# Mutating a nanobody against a Myxococcales DUF493 protein

The target was a DUF493 family protein from a Myxococcales bacterium.

Target sequence: MTSTPTPPHPRTAPSRDALLAVHDFPGEFIIKVFGPGPEQSDFNTRAAALAREVIRDEARITTRERVTPSGAKVCVTLEMHVLTVEEVEQVYARLYTLRDLLMIL

Starting nanobody (numbered sequentially, not by an antibody scheme): QVQLQESGGGLVEAGGSLRLSCLGSGLFSSINRVGWFRQAPGKEREFVASIRMSDGSTNYADSVKGRFTISRDNAKNTVYLQMSSLKPEDTAVYYCAGSPFSSLPVWGQGTQVTVSS

Here is the predicted structure of the unmutated complex.
Amino acid sequence: MTSTPTPPHPRTAPSRDALLAVHDFPGEFIIKVFGPGPEQSDFNTRAAALAREVIRDEARITTRERVTPSGAKVCVTLEMHVLTVEEVEQVYARLYTLRDLLMIL
Amino acid sequence: QVQLQESGGGLVEAGGSLRLSCLGSGLFSSINRVGWFRQAPGKEREFVASIRMSDGSTNYADSVKGRFTISRDNAKNTVYLQMSSLKPEDTAVYYCAGSPFSSLPVWGQGTQVTVSS
């Protein structure tokens, strides 16, 4: 069974109109992605790689990780400089292919 | 940590006016743009208007151009939607949204606007 985490109000990913309405393009965009910790999985590496498939310029993306005290979960923070709303849509689409995704913020 | 709360909805006759407020709390200064959206029963949520907080530039959906005005008061952490010449088709729950720290948008809980004919 596959299920996609749901944000509080819109569906799993915001619509293009929502993204254009509340973000500037070009501009900063930050996504936090939650999954199993690095002792149980390679989730962190896969999440960062998927984002970098879209944001290929290394100067436009920084990835950071925070592991819970128990080690059970990781939060991967994707700090991006995006040129277009399409880049954001493509990053979300790629991240939602992660089968072990717990949540995206 | 940004929270948004809409207010000002209610029942109004067609042709009337109403002003909605979107009050922000927490790190409201982290929001670059605030947008208003609405959702009528059985329909998808749709864009209404947006404002850039730094310079006040605005965008409007074609369906509300000339009738609705979005504005902000940065000192009060508030964005307004002034609605005029209201039509029954404007009946919806109205939501405000913003993108703190350029992240996924945060949404308010909504305020009901009902326009009777």

Every structure and binding outcome here came from computation, not from experiment.

## Trial 1: R33Q

In the binder's CDR1, Arg33 lay against target Val22 and formed a salt bridge with Asp24. Predicted affinity decreased with glutamine, and the complex could not be modelled reliably. Glutamine is shorter and neutral, so losing the charge pair was a likely cause.

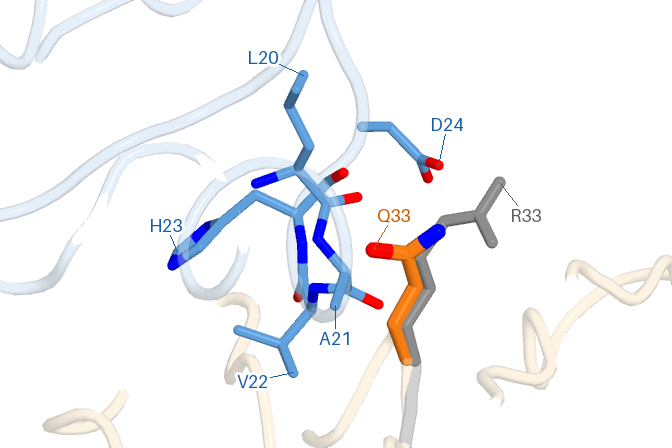
R33Q overlaid on the earlier pose near target Val22 and Asp24, with the old side chain gray, the new one orange and target residues blue. The close-ups each come from a single predicted structure, whose polar contacts are dashed; the discussion ignores those that don't recur across predictions.

## Trial 2: S99A

Ser99 in CDR3 contacted target Val22 and His23 and hydrogen-bonded to the Val22 backbone. The calculation favored alanine, which became part of the baseline. Ala99 touched both residues without the hydrogen bond, while binder Leu104 lost contact with target Tyr92. A small nonpolar group may have suited the valine surface better than a hydroxyl.

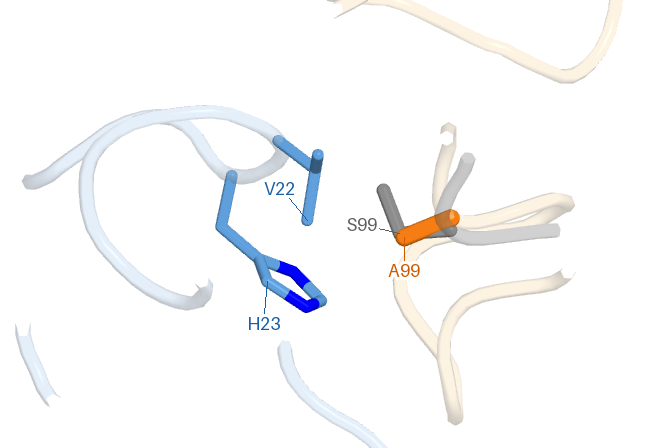
S99A beside target Val22 and His23.

## Trial 3: S102D and L104R

In CDR3, Ser102 touched target Glu28, hydrogen-bonded to its backbone and paired backbone to backbone with Ile30. Binder Leu104 rested on target Pro14 and Leu105. The double mutant outperformed the baseline in silico and replaced it.

Asp102 lost the Glu28 hydrogen bond but kept the other contacts. Arg104 preserved the leucine's packing and added hydrogen bonds to the backbones of target Thr12 and Ile104. Binder Pro105 and Trp107 gained contact with target Ala18, while Ser50 lost Ala21. Arginine's long stem and polar tip offered a plausible explanation, although the mutations were not tested separately here.

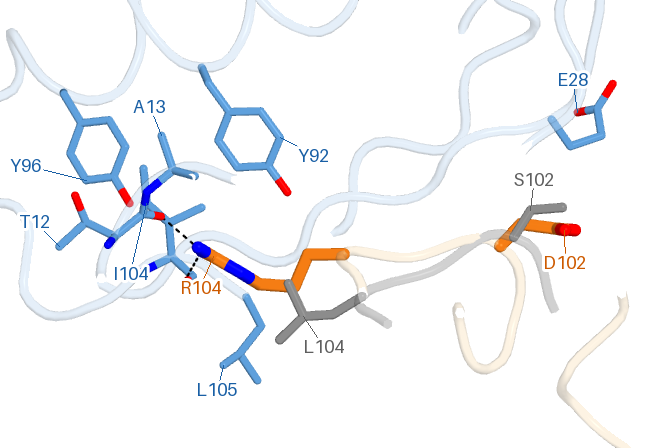
L104R and S102D, with target residues including Thr12, Glu28, Ile104 and Leu105.

## Trial 4: S103T

The backbone of CDR3 Ser103 hydrogen-bonded to target His23. Predicted affinity was essentially unchanged with threonine, so the baseline stayed. Thr103 kept that bond and reached target Ile30, but an extra methyl group apparently added too little to matter.

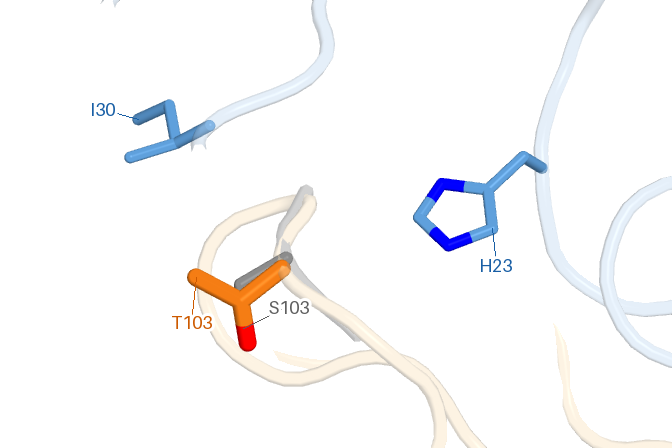
S103T near target His23 and Ile30.

## Trial 5: R33T and R104L

Binder Arg33 contacted target Val22 and Asp24, while Arg104 combined packing on Pro14 and Leu105 with hydrogen bonds to the target backbone. Replacing both was strongly disfavored by the calculation, and no dependable pose emerged. Probably two polar anchors had gone at once, though their shares of the loss could not be separated.

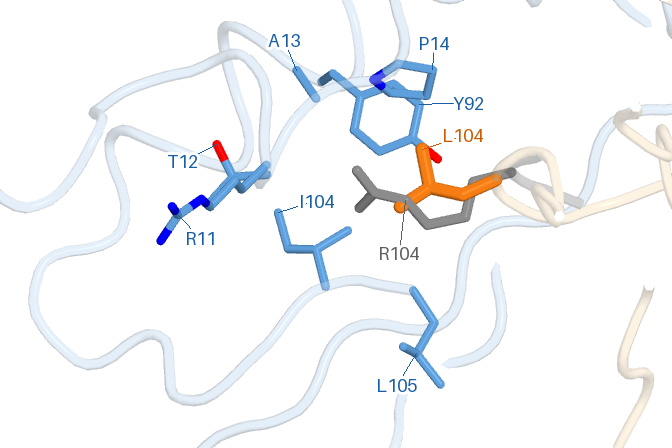
R104L overlaid on the earlier pose, near target Thr12, Pro14, Ile104 and Leu105.

## Trial 6: N32K

Asn32 in CDR1 hydrogen-bonded to target Asp24. With lysine, predicted affinity increased, and the mutation was carried forward. Binder Lys32 made no consistent target contact, so direct contacts did not explain the gain. Longer-range attraction to the acidic Asp24 was one possibility.

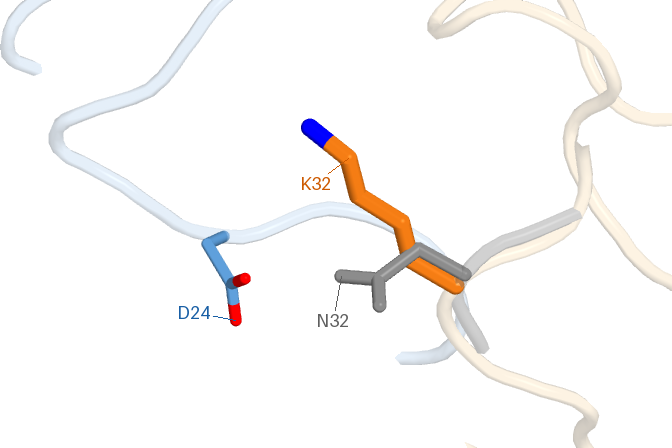
N32K and target Asp24.

## Trial 7: A99S and R104Y

Binder Ala99 sat against target Val22 and His23. Arg104 touched Pro14 and Leu105 and hydrogen-bonded to target Tyr96 and the Thr12 and Ile104 backbones. This variant underperformed in silico and was dropped.

Ser99 kept its packing and added a hydrogen bond to His23. Tyr104 retained the packing and the Thr12 bond and reached target Tyr92, but lost the Ile104 and Tyr96 bonds. Either mutation could have hurt, since alanine had already been preferred at 99 and tyrosine only partly imitated arginine.

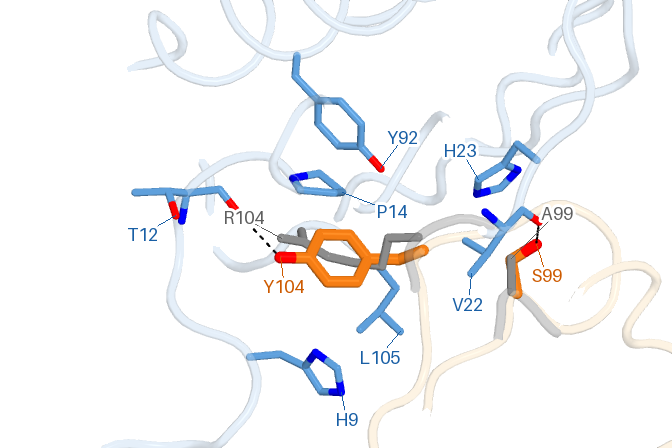
R104Y and A99S, with target Thr12, Pro14, Val22, His23 and Tyr92 among the residues drawn.

## Trial 8: S103T and R104L

Binder Ser103 bonded to target His23 through its backbone, and Arg104 bonded to target Thr12, Tyr96 and Ile104. Predicted affinity decreased sharply for this pair. Thr103 kept its bond and touched Ile30, while Leu104 packed against target Pro14, Tyr92 and Leu105 without hydrogen bonding. Because S103T alone had been neutral in trial 4, losing the arginine was the likelier cause.

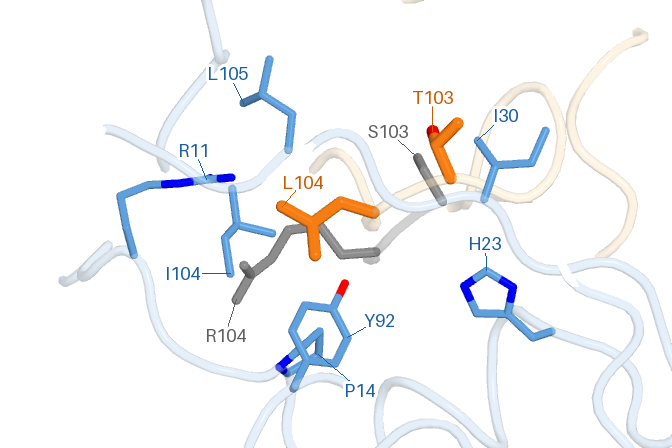
R104L and S103T near target Pro14, His23, Ile30, Tyr92 and Leu105.

## Trial 9: D102R and R104I

Binder Asp102 touched target Glu28 and paired with the Ile30 backbone, while Arg104 supplied packing and hydrogen bonds around Thr12 and Pro14. The calculation heavily disfavored the combination.

Arg102 kept the same contacts, forming no salt bridge with Glu28. The binder's Ile104 touched target Thr12, Pro14 and Leu105 but made no hydrogen bonds. New contacts from binder Arg33 to target Ala21 and His23 did not compensate. Lost bonding at 104 again fitted the result, though the charge reversal at 102 may have contributed.

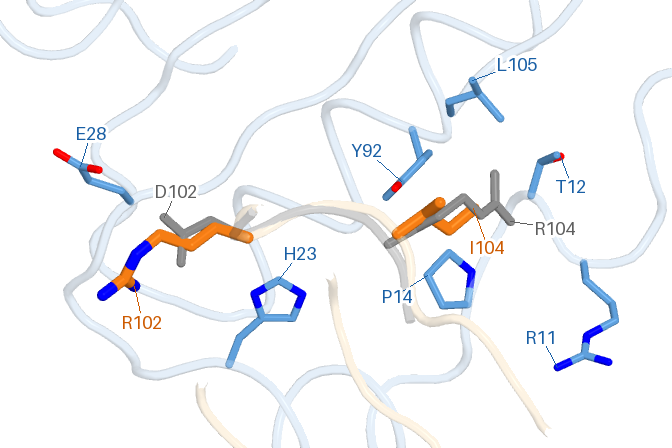
R104I and D102R near target Thr12, Pro14, Glu28 and Leu105.

## Trial 10: S103T

This mutation was tried alone again, now with binder Lys32 present and Ser103 still bonded to target His23. It performed about level with the baseline in silico and was not kept. Thr103 again retained the backbone bond and touched Ile30, supporting the view that threonine was not the problem in trial 8.

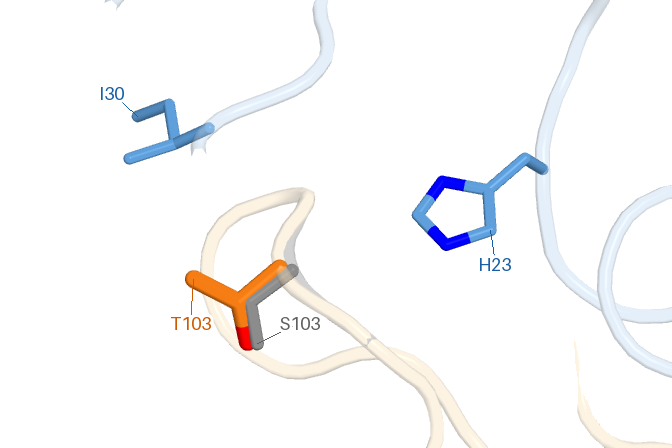
S103T with target His23 and Ile30.

## Trial 11: R104N

Binder Arg104 lay along target Pro14 and Leu105, with hydrogen bonds to Thr12, Tyr96 and Ile104. Asparagine caused a large decrease in predicted affinity. It only grazed target Pro14, Ile30, Tyr92 and Leu105. This single mutation isolated the position and suggested that polarity was insufficient without arginine's reach and perhaps its charge.

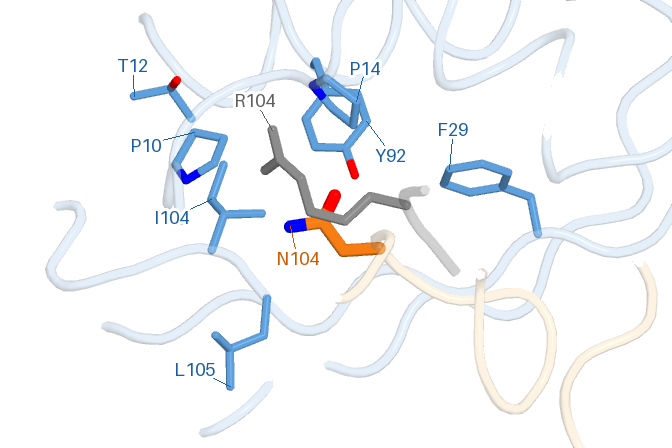
R104N amid target residues including Thr12, Pro14, Tyr92 and Leu105.

## Trial 12: G35R

Gly35 in CDR1 made only glancing contact with target Val22. The arginine variant badly underperformed in silico and gave no trustworthy pose. A bulky, charged side chain probably had no room where the target's helix approached so closely.

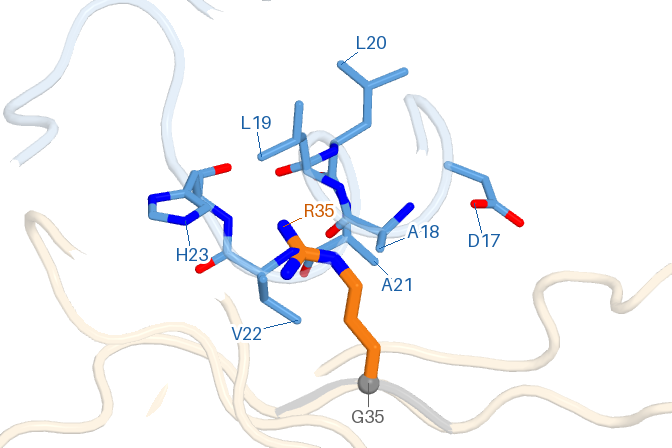
G35R overlaid on the earlier pose beside target Asp17 through His23.

## Trial 13: R52N and P105L

Arg52 in CDR2 formed a salt bridge with target Asp24, and CDR3 Pro105 nestled against Pro14, Ala18 and Val22. Predicted affinity decreased steeply when both were replaced.

Asn52 had no persistent target contact, while the binder's Leu105 kept the proline's partners. Binder Ser103 lost its bond to target His23, and Arg104 lost those to the target's Thr12 and Ile104 backbones. The missing salt bridge, a shifted CDR3 or both could have been responsible.

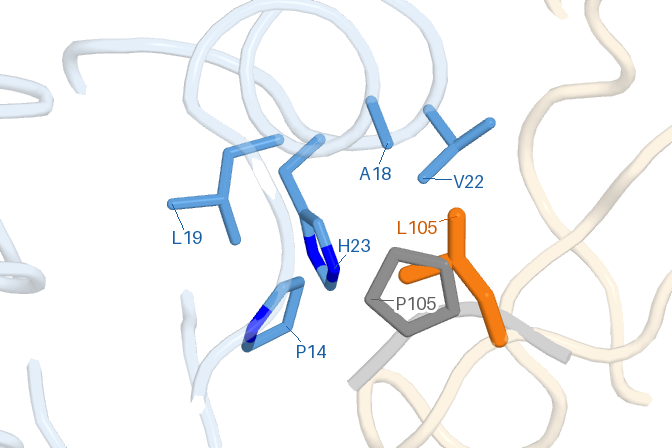
P105L near target Pro14, Ala18 and Val22.

## Trial 14: A97P and S103L

Ala97, at the base of CDR3, only brushed target Val22, and Ser103 held its backbone bond to His23. The calculation favored this pair, making it the new baseline.

Pro97 packed against Val22. Leu103 kept the backbone bond and contacted target Ile30 and Lys32, while binder Arg33 gained contact with His23. Leucine may have covered more nonpolar surface than threonine could, and proline may have braced the loop, but neither mutation was tested alone.

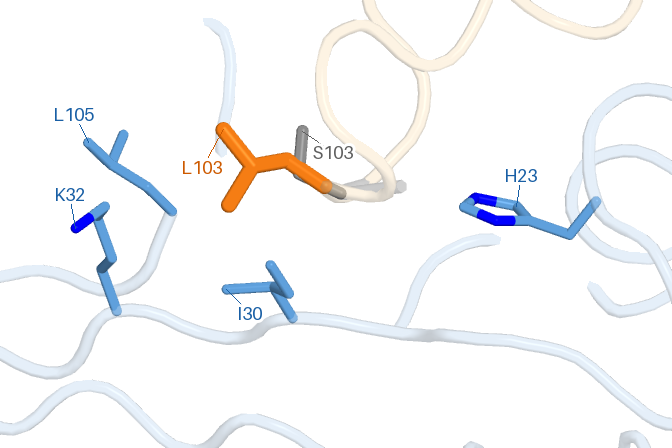
S103L near target His23, Ile30, Lys32 and Leu105.

## Trial 15: P105G

Binder Pro105 rested against target Pro14, Ala18 and Val22. Glycine was strongly disfavored by the calculation, leaving the binding pose uncertain. Removing the ring likely cost both nonpolar packing and backbone rigidity next to Arg104.

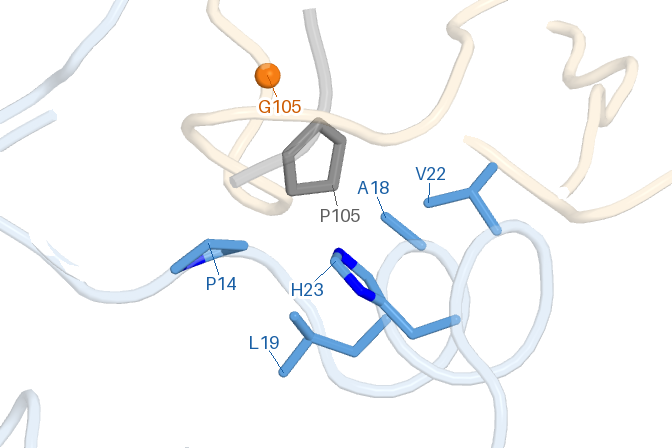
P105G overlaid on the earlier pose near target Pro14, Ala18 and Val22.

## Trial 16: P97N and P105V

Both CDR3 prolines touched target Val22, and Pro105 also met Pro14 and Ala18. The double mutant underperformed by a wide margin in silico, with no reliable pose. Valine remained nonpolar, but the loop may have needed proline's constraint, or asparagine may have suited Val22 poorly.

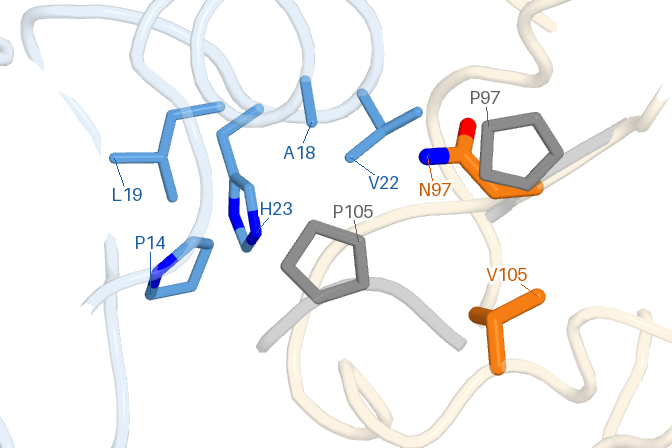
P105V and P97N overlaid on the earlier pose near target Pro14, Ala18 and Val22.

## Trial 17: F101V

Phe101 in CDR3 made only slight contact with target Ile30. Predicted affinity decreased with valine, so phenylalanine stayed. Val101 touched Ile30 just as lightly, leaving the loss unexplained by target contacts. The aromatic ring may have supported the loop itself.

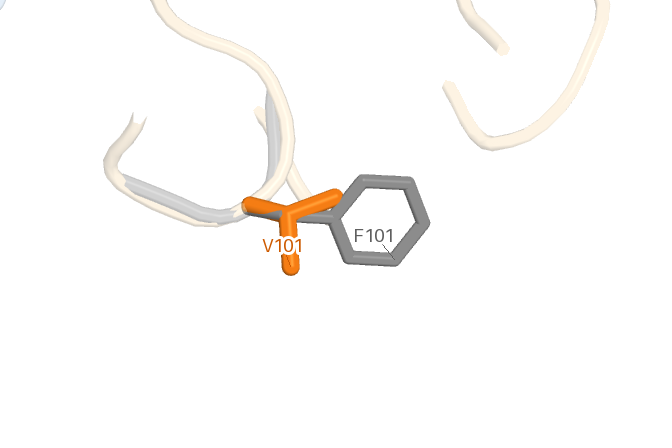
F101V, with no target residue near enough to be drawn.

## The final design

The best design came from trial 14 and carried N32K, A97P, S99A, S102D, S103L and L104R. Its predicted affinity was far above that of the starting nanobody, and its interface was modelled with confidence.

Final sequence: QVQLQESGGGLVEAGGSLRLSCLGSGLFSSIKRVGWFRQAPGKEREFVASIRMSDGSTNYADSVKGRFTISRDNAKNTVYLQMSSLKPEDTAVYYCPGAPFDLRPVWGQGTQVTVSS

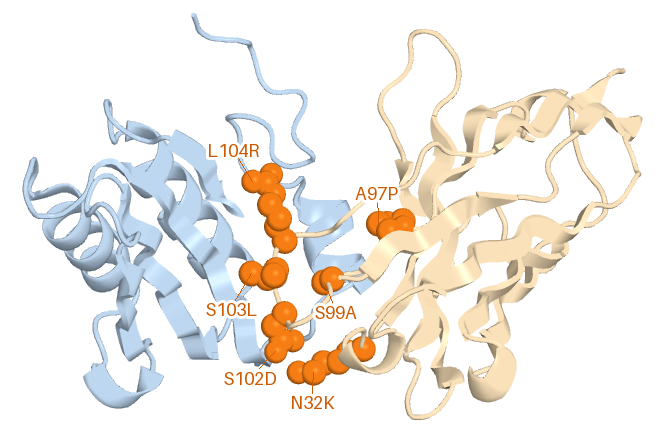
The final complex, with the target pale blue, the binder pale orange and side chains that differ from the start as orange spheres.

## What the predictions favored for this target

The calculations favored positive charge around target Asp24, with binder Arg33 and Arg52 forming salt bridges and lysine preferred at 32. They also favored nonpolar cover for the helix bearing target Ala18, Ala21 and Val22, supplied by framework Phe37, Phe47 and Trp107 and CDR3 Pro97, Ala99 and Pro105.

At binder position 104, the preference was for arginine, long enough to pack on target Pro14, Tyr92 and Leu105 while hydrogen-bonding to the Thr12 backbone. Binder Asp102 and Leu103 made backbone bonds to target Ile30 and His23, respectively, and the leucine added packing on the Ile30 strand, though neither side chain's benefit was isolated.

The predictions argued against removing the arginines that paired with Asp24, putting a short or purely hydrophobic residue at 104, crowding Gly35, replacing Pro105 or shrinking Phe101.